Design review of a minibinder against a Halobacteriales type 11 methyltransferase

The starting design was a 77-residue minibinder that laid its third strand along an exposed strand of the target, a type 11 methyltransferase from Halobacteriales, with its second helix and a loop covering the surface alongside. All structures and outcomes here were computed predictions, untested by experiment.

Target sequence: MPPADGARLRAGIDLADGSVRRGVDLGGGPGRGARAVGEVDWTVVDVADGMLRRARRRGLTAVTGDATRLPVREGTVDAVLVVDALHHMPDHETVLCEVARVLRPGGVVVLREFDPRTVRGRALVAAEAAVGFGSTFRTPDSLAGALERAGLSARVLDRGFGYTVAGVA

Starting binder sequence: MEVKFVMDKKDLEELKKLLPKDAKLYKKDGALYISAKSKLSPKGKIYMIMNLDEDGKISSDKVLEKLEMFGFEVKVK

Predicted complex (target, then binder):
Amino acid sequence: MPPADGARLRAGIDLADGSVRRGVDLGGGPGRGARAVGEVDWTVVDVADGMLRRARRRGLTAVTGDATRLPVREGTVDAVLVVDALHHMPDHETVLCEVARVLRPGGVVVLREFDPRTVRGRALVAAEAAVGFGSTFRTPDSLAGALERAGLSARVLDRGFGYTVAGVA
Amino acid sequence: MEVKFVMDKKDLEELKKLLPKDAKLYKKDGALYISAKSKLSPKGKIYMIMNLDEDGKISSDKVLEKLEMFGFEVKVK
Repeated sequence: MPPADGARLRAGIDLADGSVRRGVDLGGGPGRGARAVGEVDWTVVDVADGMLRRARRRGLTAVTGDATRLPVREGTVDAVLVVDALHHMPDHETVLCEVARVLRPGGVVVLREFDPRTVRGRALVAAEAAVGFGSTFRTPDSLAGALERAGLSARVLDRGFGYTVAGVA
Repeated sequence: MEVKFVMDKKDLEELKKLLPKDAKLYKKDGALYISAKSKLSPKGKIYMIMNLDEDGKISSDKVLEKLEMFGFEVKVK
């Protein structure tokens, strides 16, 4: 898995209206996305206890949570990161609606994912299927469409095997 | 103006008084561990880990902000 591009993630964060002080790194495990984008008070939200301990060792606040029903108050978050994580989550529409709910007006979600229609993307889909992960990968345009349906203004920031899409609330 | 929890026994007992009776709260390896009921969680309980600074302290404003943000039931002073 190639590392997320910090500059691209930052470009997405900068789409927010106003300052970004509080953020959620959703499904971020050890917090790699949050570490790539500094100067934000990131909290890692994940179902896995072991991943929360790894995020803690890297200096991040961590909280257990279900992405389809985030334990986060409506309208309290400036930014959400979903880096290399959405494809492991069930019910993407519900997850993105929860993301939209917790974002304040003008807040932003930035997602990094892998495009299953690229050569490397097809290999990744096959590899994860072979080990039984049950992953669901989306193309950049499919993800942008899902963000729009959740009420966010979507923007595709880059394309390729690894791609970045943002949504503004 | 800013009040900082020192995270000694007295500080932990004061913080626990703000949380539900069944809350668990402890300090380990430079971090504060909190588990308690949250009305924002389908399971009714969430776990939170917050790092302490090099002196074993954390801002009380930051702790309260996170407790409210993640729906921990906090008693009113």

Binder Tyr47 and Ile49 formed backbone hydrogen bonds with target Thr64 and Ala62. Beside this pairing, binder Leu40, Ile46, Met48, Met69 and Phe70 covered a hydrophobic patch around target Val63, Pro71 and Val72. At the rim, binder Lys62 and Lys66 formed salt bridges with target Asp41, as did binder Glu65 with target Arg22. Each step applied swaps to the running best, initially this design.

The first step, L40I/M69Q/F70L, was far inferior by the score. Binder Leu40, Met69 and Phe70 had all rested on target Val72, and the variant could not be placed reliably. Reshaping two of them while making the third polar may have disrupted the cluster, but no single swap could be blamed.

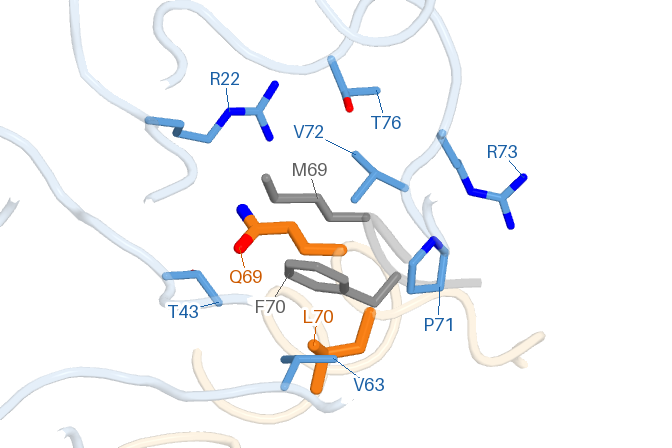
F70L and M69Q are overlaid on the earlier pose near target Val63, Pro71, Val72 and Arg73, with old side chains gray, new ones orange and target residues blue. In every panel, a dashed line is a polar contact in that particular model; the text goes by what most predictions agree on, which may be fewer bonds.

I46Q alone also proved far inferior to the start. Binder Ile46 had lain against target Pro71, and with glutamine no dependable binding arrangement emerged. A polar amide was probably a poor partner for the nonpolar proline ring.

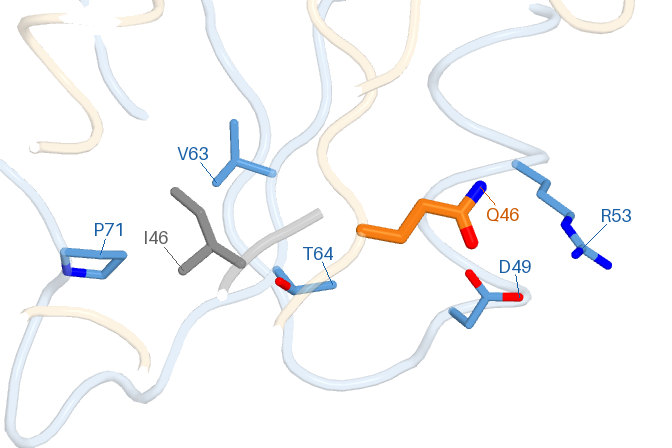
I46Q is overlaid on the earlier pose near target Val63, Thr64 and Pro71.

D29I/I46Y/E68I gave a far inferior score, and the start remained the running best. Binder Asp29 and Glu68 had made backbone hydrogen bonds to target Arg56 and Arg73, but the variant's placement was too uncertain to assign contacts. Tyrosine may have fitted badly beside target Pro71, although losing two acids near arginines could also have mattered.

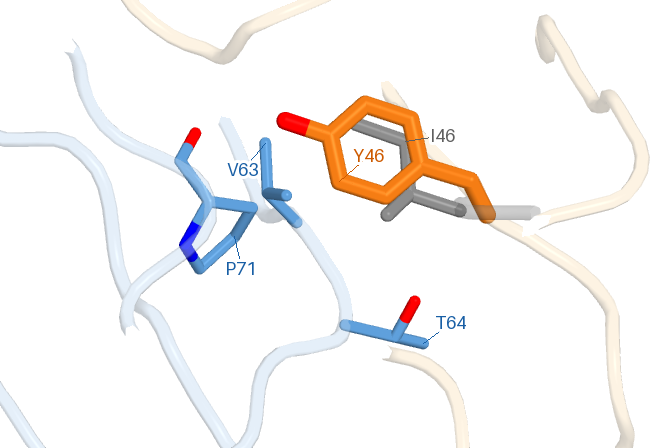
I46Y is shown with target Val63, Thr64 and Pro71.

M7L/Y47L/N51P was superior by the score and became the running best. Binder Leu47 gave up the tyrosine's packing against target Thr64 but kept the backbone hydrogen bonds. Where binder Asn51 had touched only target Gly59, Pro51 also reached Leu60 and Thr61, while position 7 made no lasting contact either way. Proline may have helped by fitting this target loop and stiffening the strand's end, though its effect was not isolated.

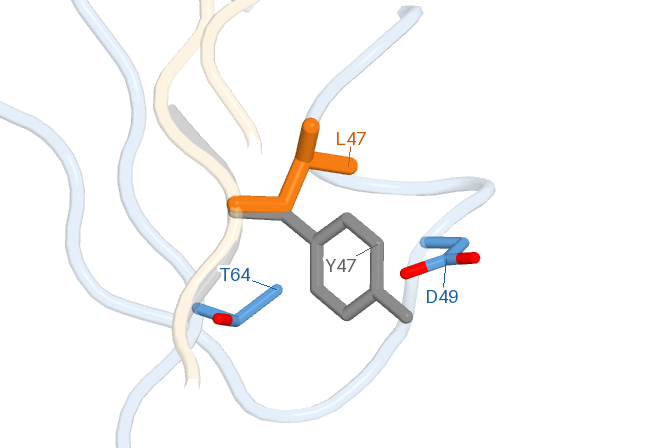
Y47L is shown with target Asp49 and Thr64.

Next, S38N/F70L produced a superior design, and both swaps were carried forward. Binder Phe70 had spread across target Thr43, Val45, Val63, Pro71 and Val72, whereas Leu70 met only Val63. Binder Asn38 just grazed target Pro71, where serine had made no steady contact, and binder Ile46 gained contact with target Val63. The smaller leucine possibly let the helix and strand settle more comfortably. Its presence here also suggested that the first step had suffered from the other swaps or their combination.

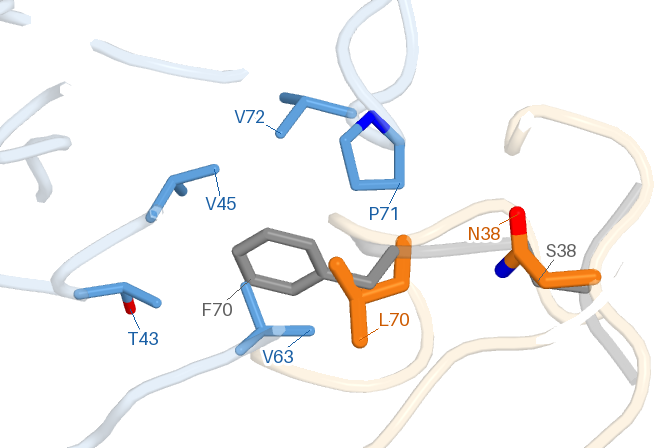
F70L and S38N are shown with target Thr43, Val45, Val63, Pro71 and Val72.

By the score, L70F/G71P was inferior to the new running best. Phenylalanine recovered most of its former contacts, and binder Pro71 lay against target Val72 and Arg73, the latter only brushed by glycine. However, binder Leu40 lost those same two residues, and binder Pro42 lost target Arg69. Added bulk at the helix end seemed to compete with the binder's loop.

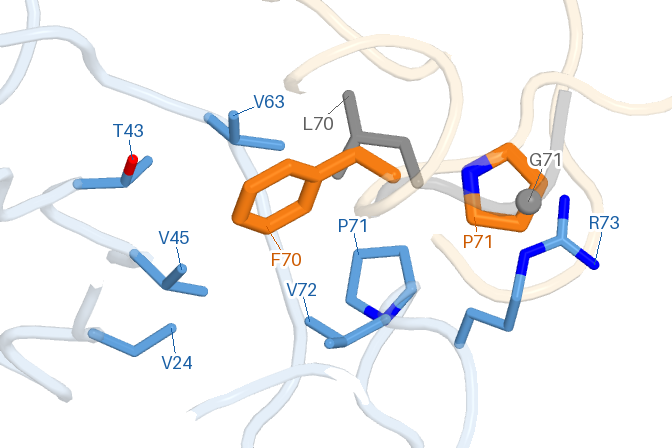
L70F and G71P are shown with target Thr43, Val45, Val63, Val72 and Arg73.

I46W/K62R/E65M came out far inferior. Binder Trp46 retained target Val63 but lost Pro71, and binder Leu40 came away from target Pro71, Val72 and Arg73. Binder Arg62 preserved the salt bridge to target Asp41 and added a hydrogen bond to Thr61, while binder Met65 lost the backbone hydrogen bond to target Arg22. The large indole plausibly pushed the loop aside, though the other swaps may have contributed.

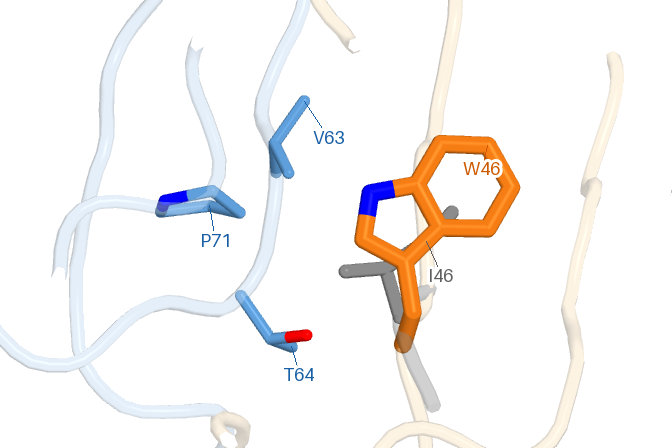
I46W is shown with target Val63, Thr64 and Pro71.

L47I/M48I/M69I scored about level with the running best and was not kept. Binder Ile47 added packing against target Thr64, Ile48 only skimmed target Thr61 and Val63 where methionine had rested, and Ile69 kept target Arg22 but lost Thr43 and Val77. The backbone bonds to target Thr64 and Arg73 survived, which may explain why these hydrophobic replacements were tolerated.

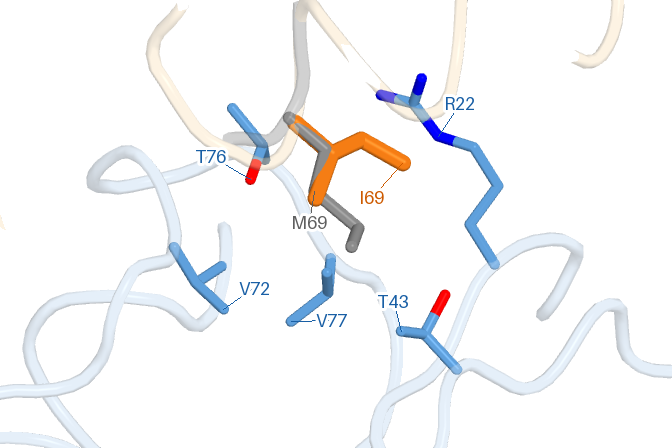
M69I is shown with target Arg22, Thr43, Val72 and Val77.

With L40F/L47A/M50Q, the score was far inferior. Binder Phe40 touched target Pro71, Val72 and Arg73 as leucine had, Ala47 maintained the strand pairing, and Gln50 turned a marginal contact with target Thr61 into packing and a hydrogen bond. Elsewhere, binder Lys39 approached the like-charged target Arg73, and binder Pro42 lost target Asp66. These modest changes did not readily explain so large a drop.

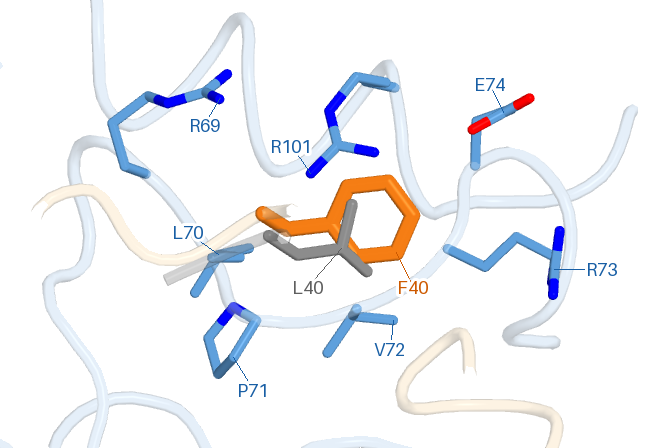
L40F is shown with target Arg69, Pro71, Val72 and Arg73.

L47Y/M50L/L70F was inferior by the score. Binder Tyr47 regained its packing against target Thr64, Leu50 settled on target Thr61, and Phe70 again spanned the hydrophobic patch. Meanwhile binder Pro42 lost target Asp66, Met48 lost target Thr61, and Glu65 lost its backbone hydrogen bond to target Arg22. The aromatic rings may have gained their contacts at the expense of the surrounding fit.

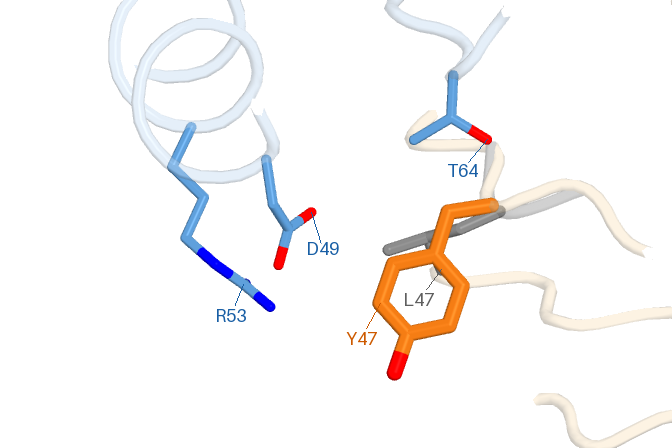
L47Y is shown with target Asp49, Arg53 and Thr64.

The pair E68K/M69V also gave an inferior score. In the running best, binder Glu68 formed salt bridges with target Arg22 and Arg73, and lysine lost both. Binder Val69 no longer reached target Thr43 or Val77, although both positions kept their backbone bonds to Arg73. A positive charge beside two arginines was a likely cost, which a new salt bridge from binder Glu65 to target Arg22 apparently did not offset.

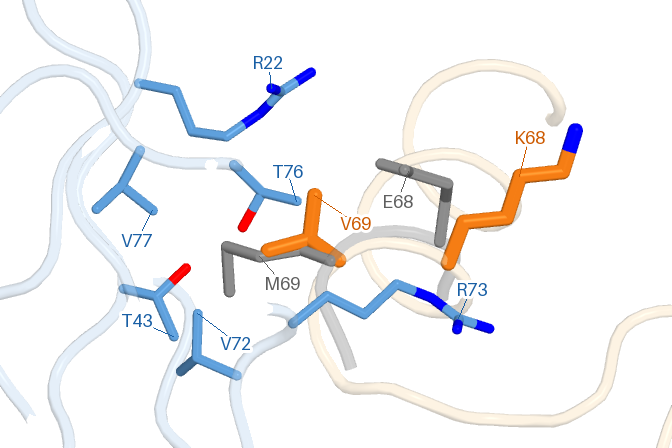
M69V and E68K are shown with target Arg22, Thr43, Arg73 and Val77.

K62N/L70W proved inferior to the running best. Binder Asn62 gave up the salt bridge with target Asp41. Binder Trp70 covered much more of the patch than leucine, extending to target Val24, but binder Lys66 and Met69 both lost contact with target Thr43. Either crowding by the ring or the missing charge could have been responsible.

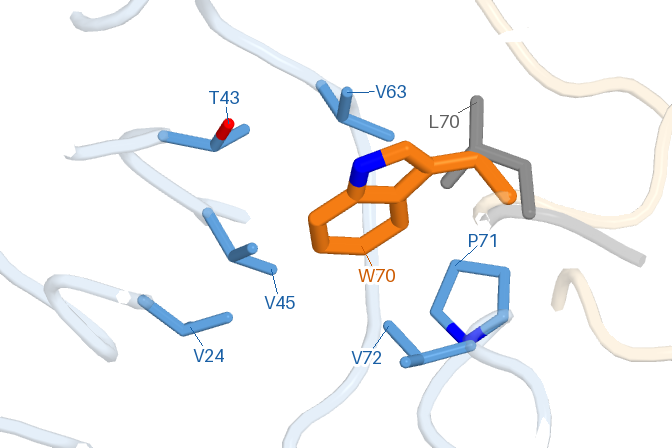
L70W is shown with target Val24, Thr43, Val45, Val63, Pro71 and Val72.

The single swap I46S was far inferior by the score. Binder Ile46 had bridged target Val63 and Pro71, and the serine variant had no reliable placement. Together with the glutamine result, this suggested that the interface depended on a nonpolar side chain filling that space.

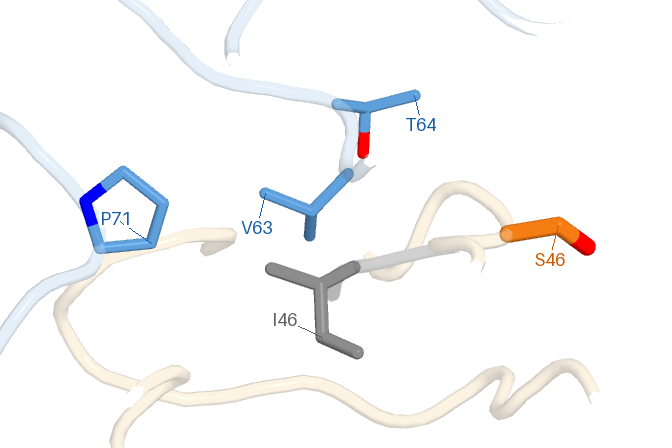
I46S is overlaid on the earlier pose near target Val63, Thr64 and Pro71.

M69L/L70G yielded a far inferior score. Binder Gly70 lost target Val63 and only brushed Pro71. Binder Leu69 touched target Thr43 and Val72 but lost Arg22, Val77 and the backbone bond to Arg73. Glycine probably left a gap and loosened the helix, though the two swaps were not separated.

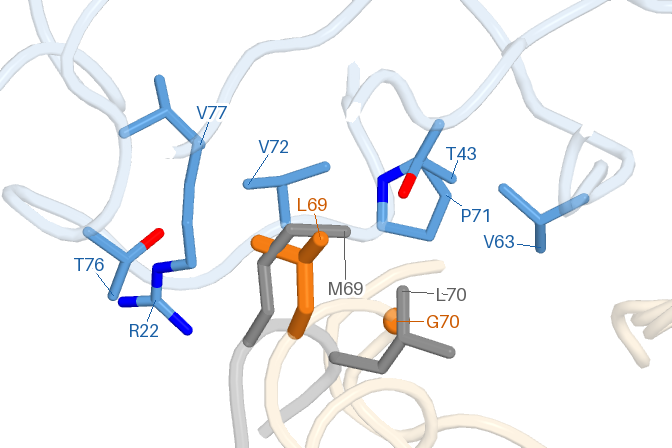
M69L and L70G are shown with target Arg22, Thr43, Val63, Pro71 and Val72.

M50L left the score essentially unchanged and was not retained. Binder Leu50 sat against target Thr61, which methionine had hardly reached, and no other contacts changed. This pointed to the aromatic swaps as the likelier cause of the loss with L47Y/M50L/L70F.

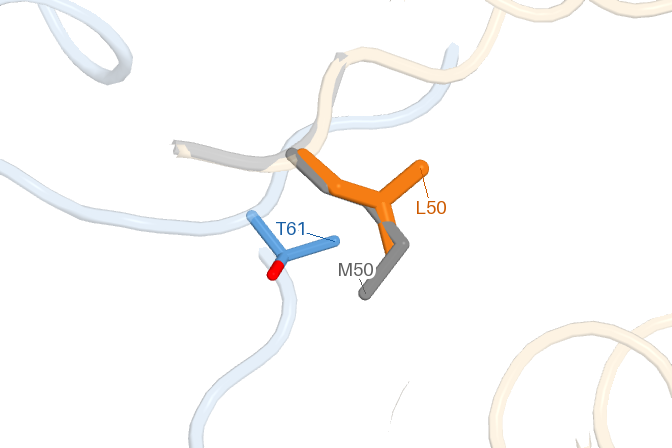
M50L is shown with target Thr61.

P42A was superior by the score and became the running best. Binder Ala42 rested against target Asp66 and Arg69 just as proline had, so the contacts did not explain the gain. Releasing proline's constraint on the backbone may have let the loop relax.

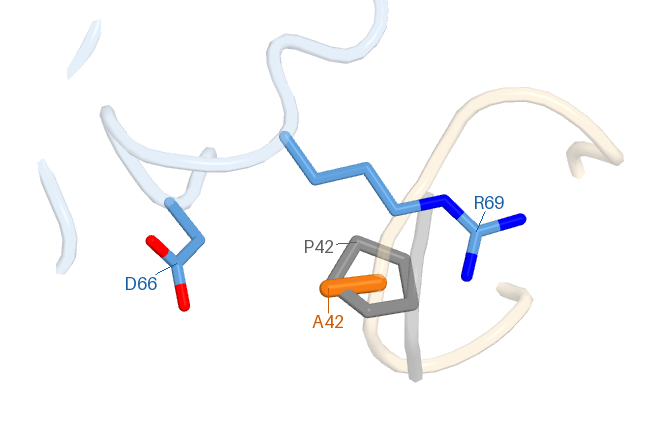
P42A is shown with target Asp66 and Arg69.

The best design overall carried M7L/S38N/P42A/Y47L/N51P/F70L. It was far superior to the start by the score, and its interface was predicted with confidence.

Final binder sequence: MEVKFVLDKKDLEELKKLLPKDAKLYKKDGALYISAKNKLSAKGKILMIMPLDEDGKISSDKVLEKLEMLGFEVKVK

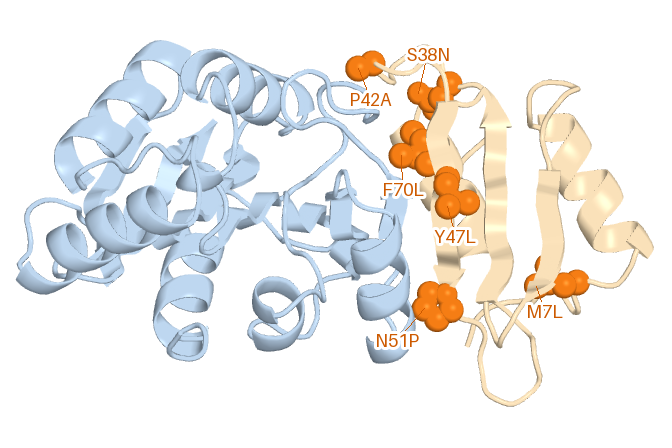
The whole final complex is shown with the target pale blue, the binder pale orange and side chains that differ from the start as orange spheres.

Overall, the predictions favored a binder strand paired through positions 47 and 49 with target Thr64 and Ala62, beside medium-sized aliphatic side chains covering target Val63, Pro71 and Val72. Binder Ile46 was the clearest requirement, since polar replacements alone were very costly and both variants with an aromatic there also fared badly. The best design kept Leu40 and used leucine at 70, where variants with rings or glycine scored lower, although always alongside other swaps. Alanine was preferred to proline at binder position 42, proline at 51 belonged to a favorable combination, and positions 47, 48, 50 and 69 tolerated some hydrophobic exchanges.

At the rim, the predictions favored designs with complementary charges, with binder Glu68 facing target Arg22 and Arg73 and lysine near target Asp41, and with the backbone bond from binder position 69 to target Arg73 intact. They argued against polar residues at binder position 46, reversed charge beside the target's arginines, and bulky side chains that gained contacts of their own while costing their neighbors theirs.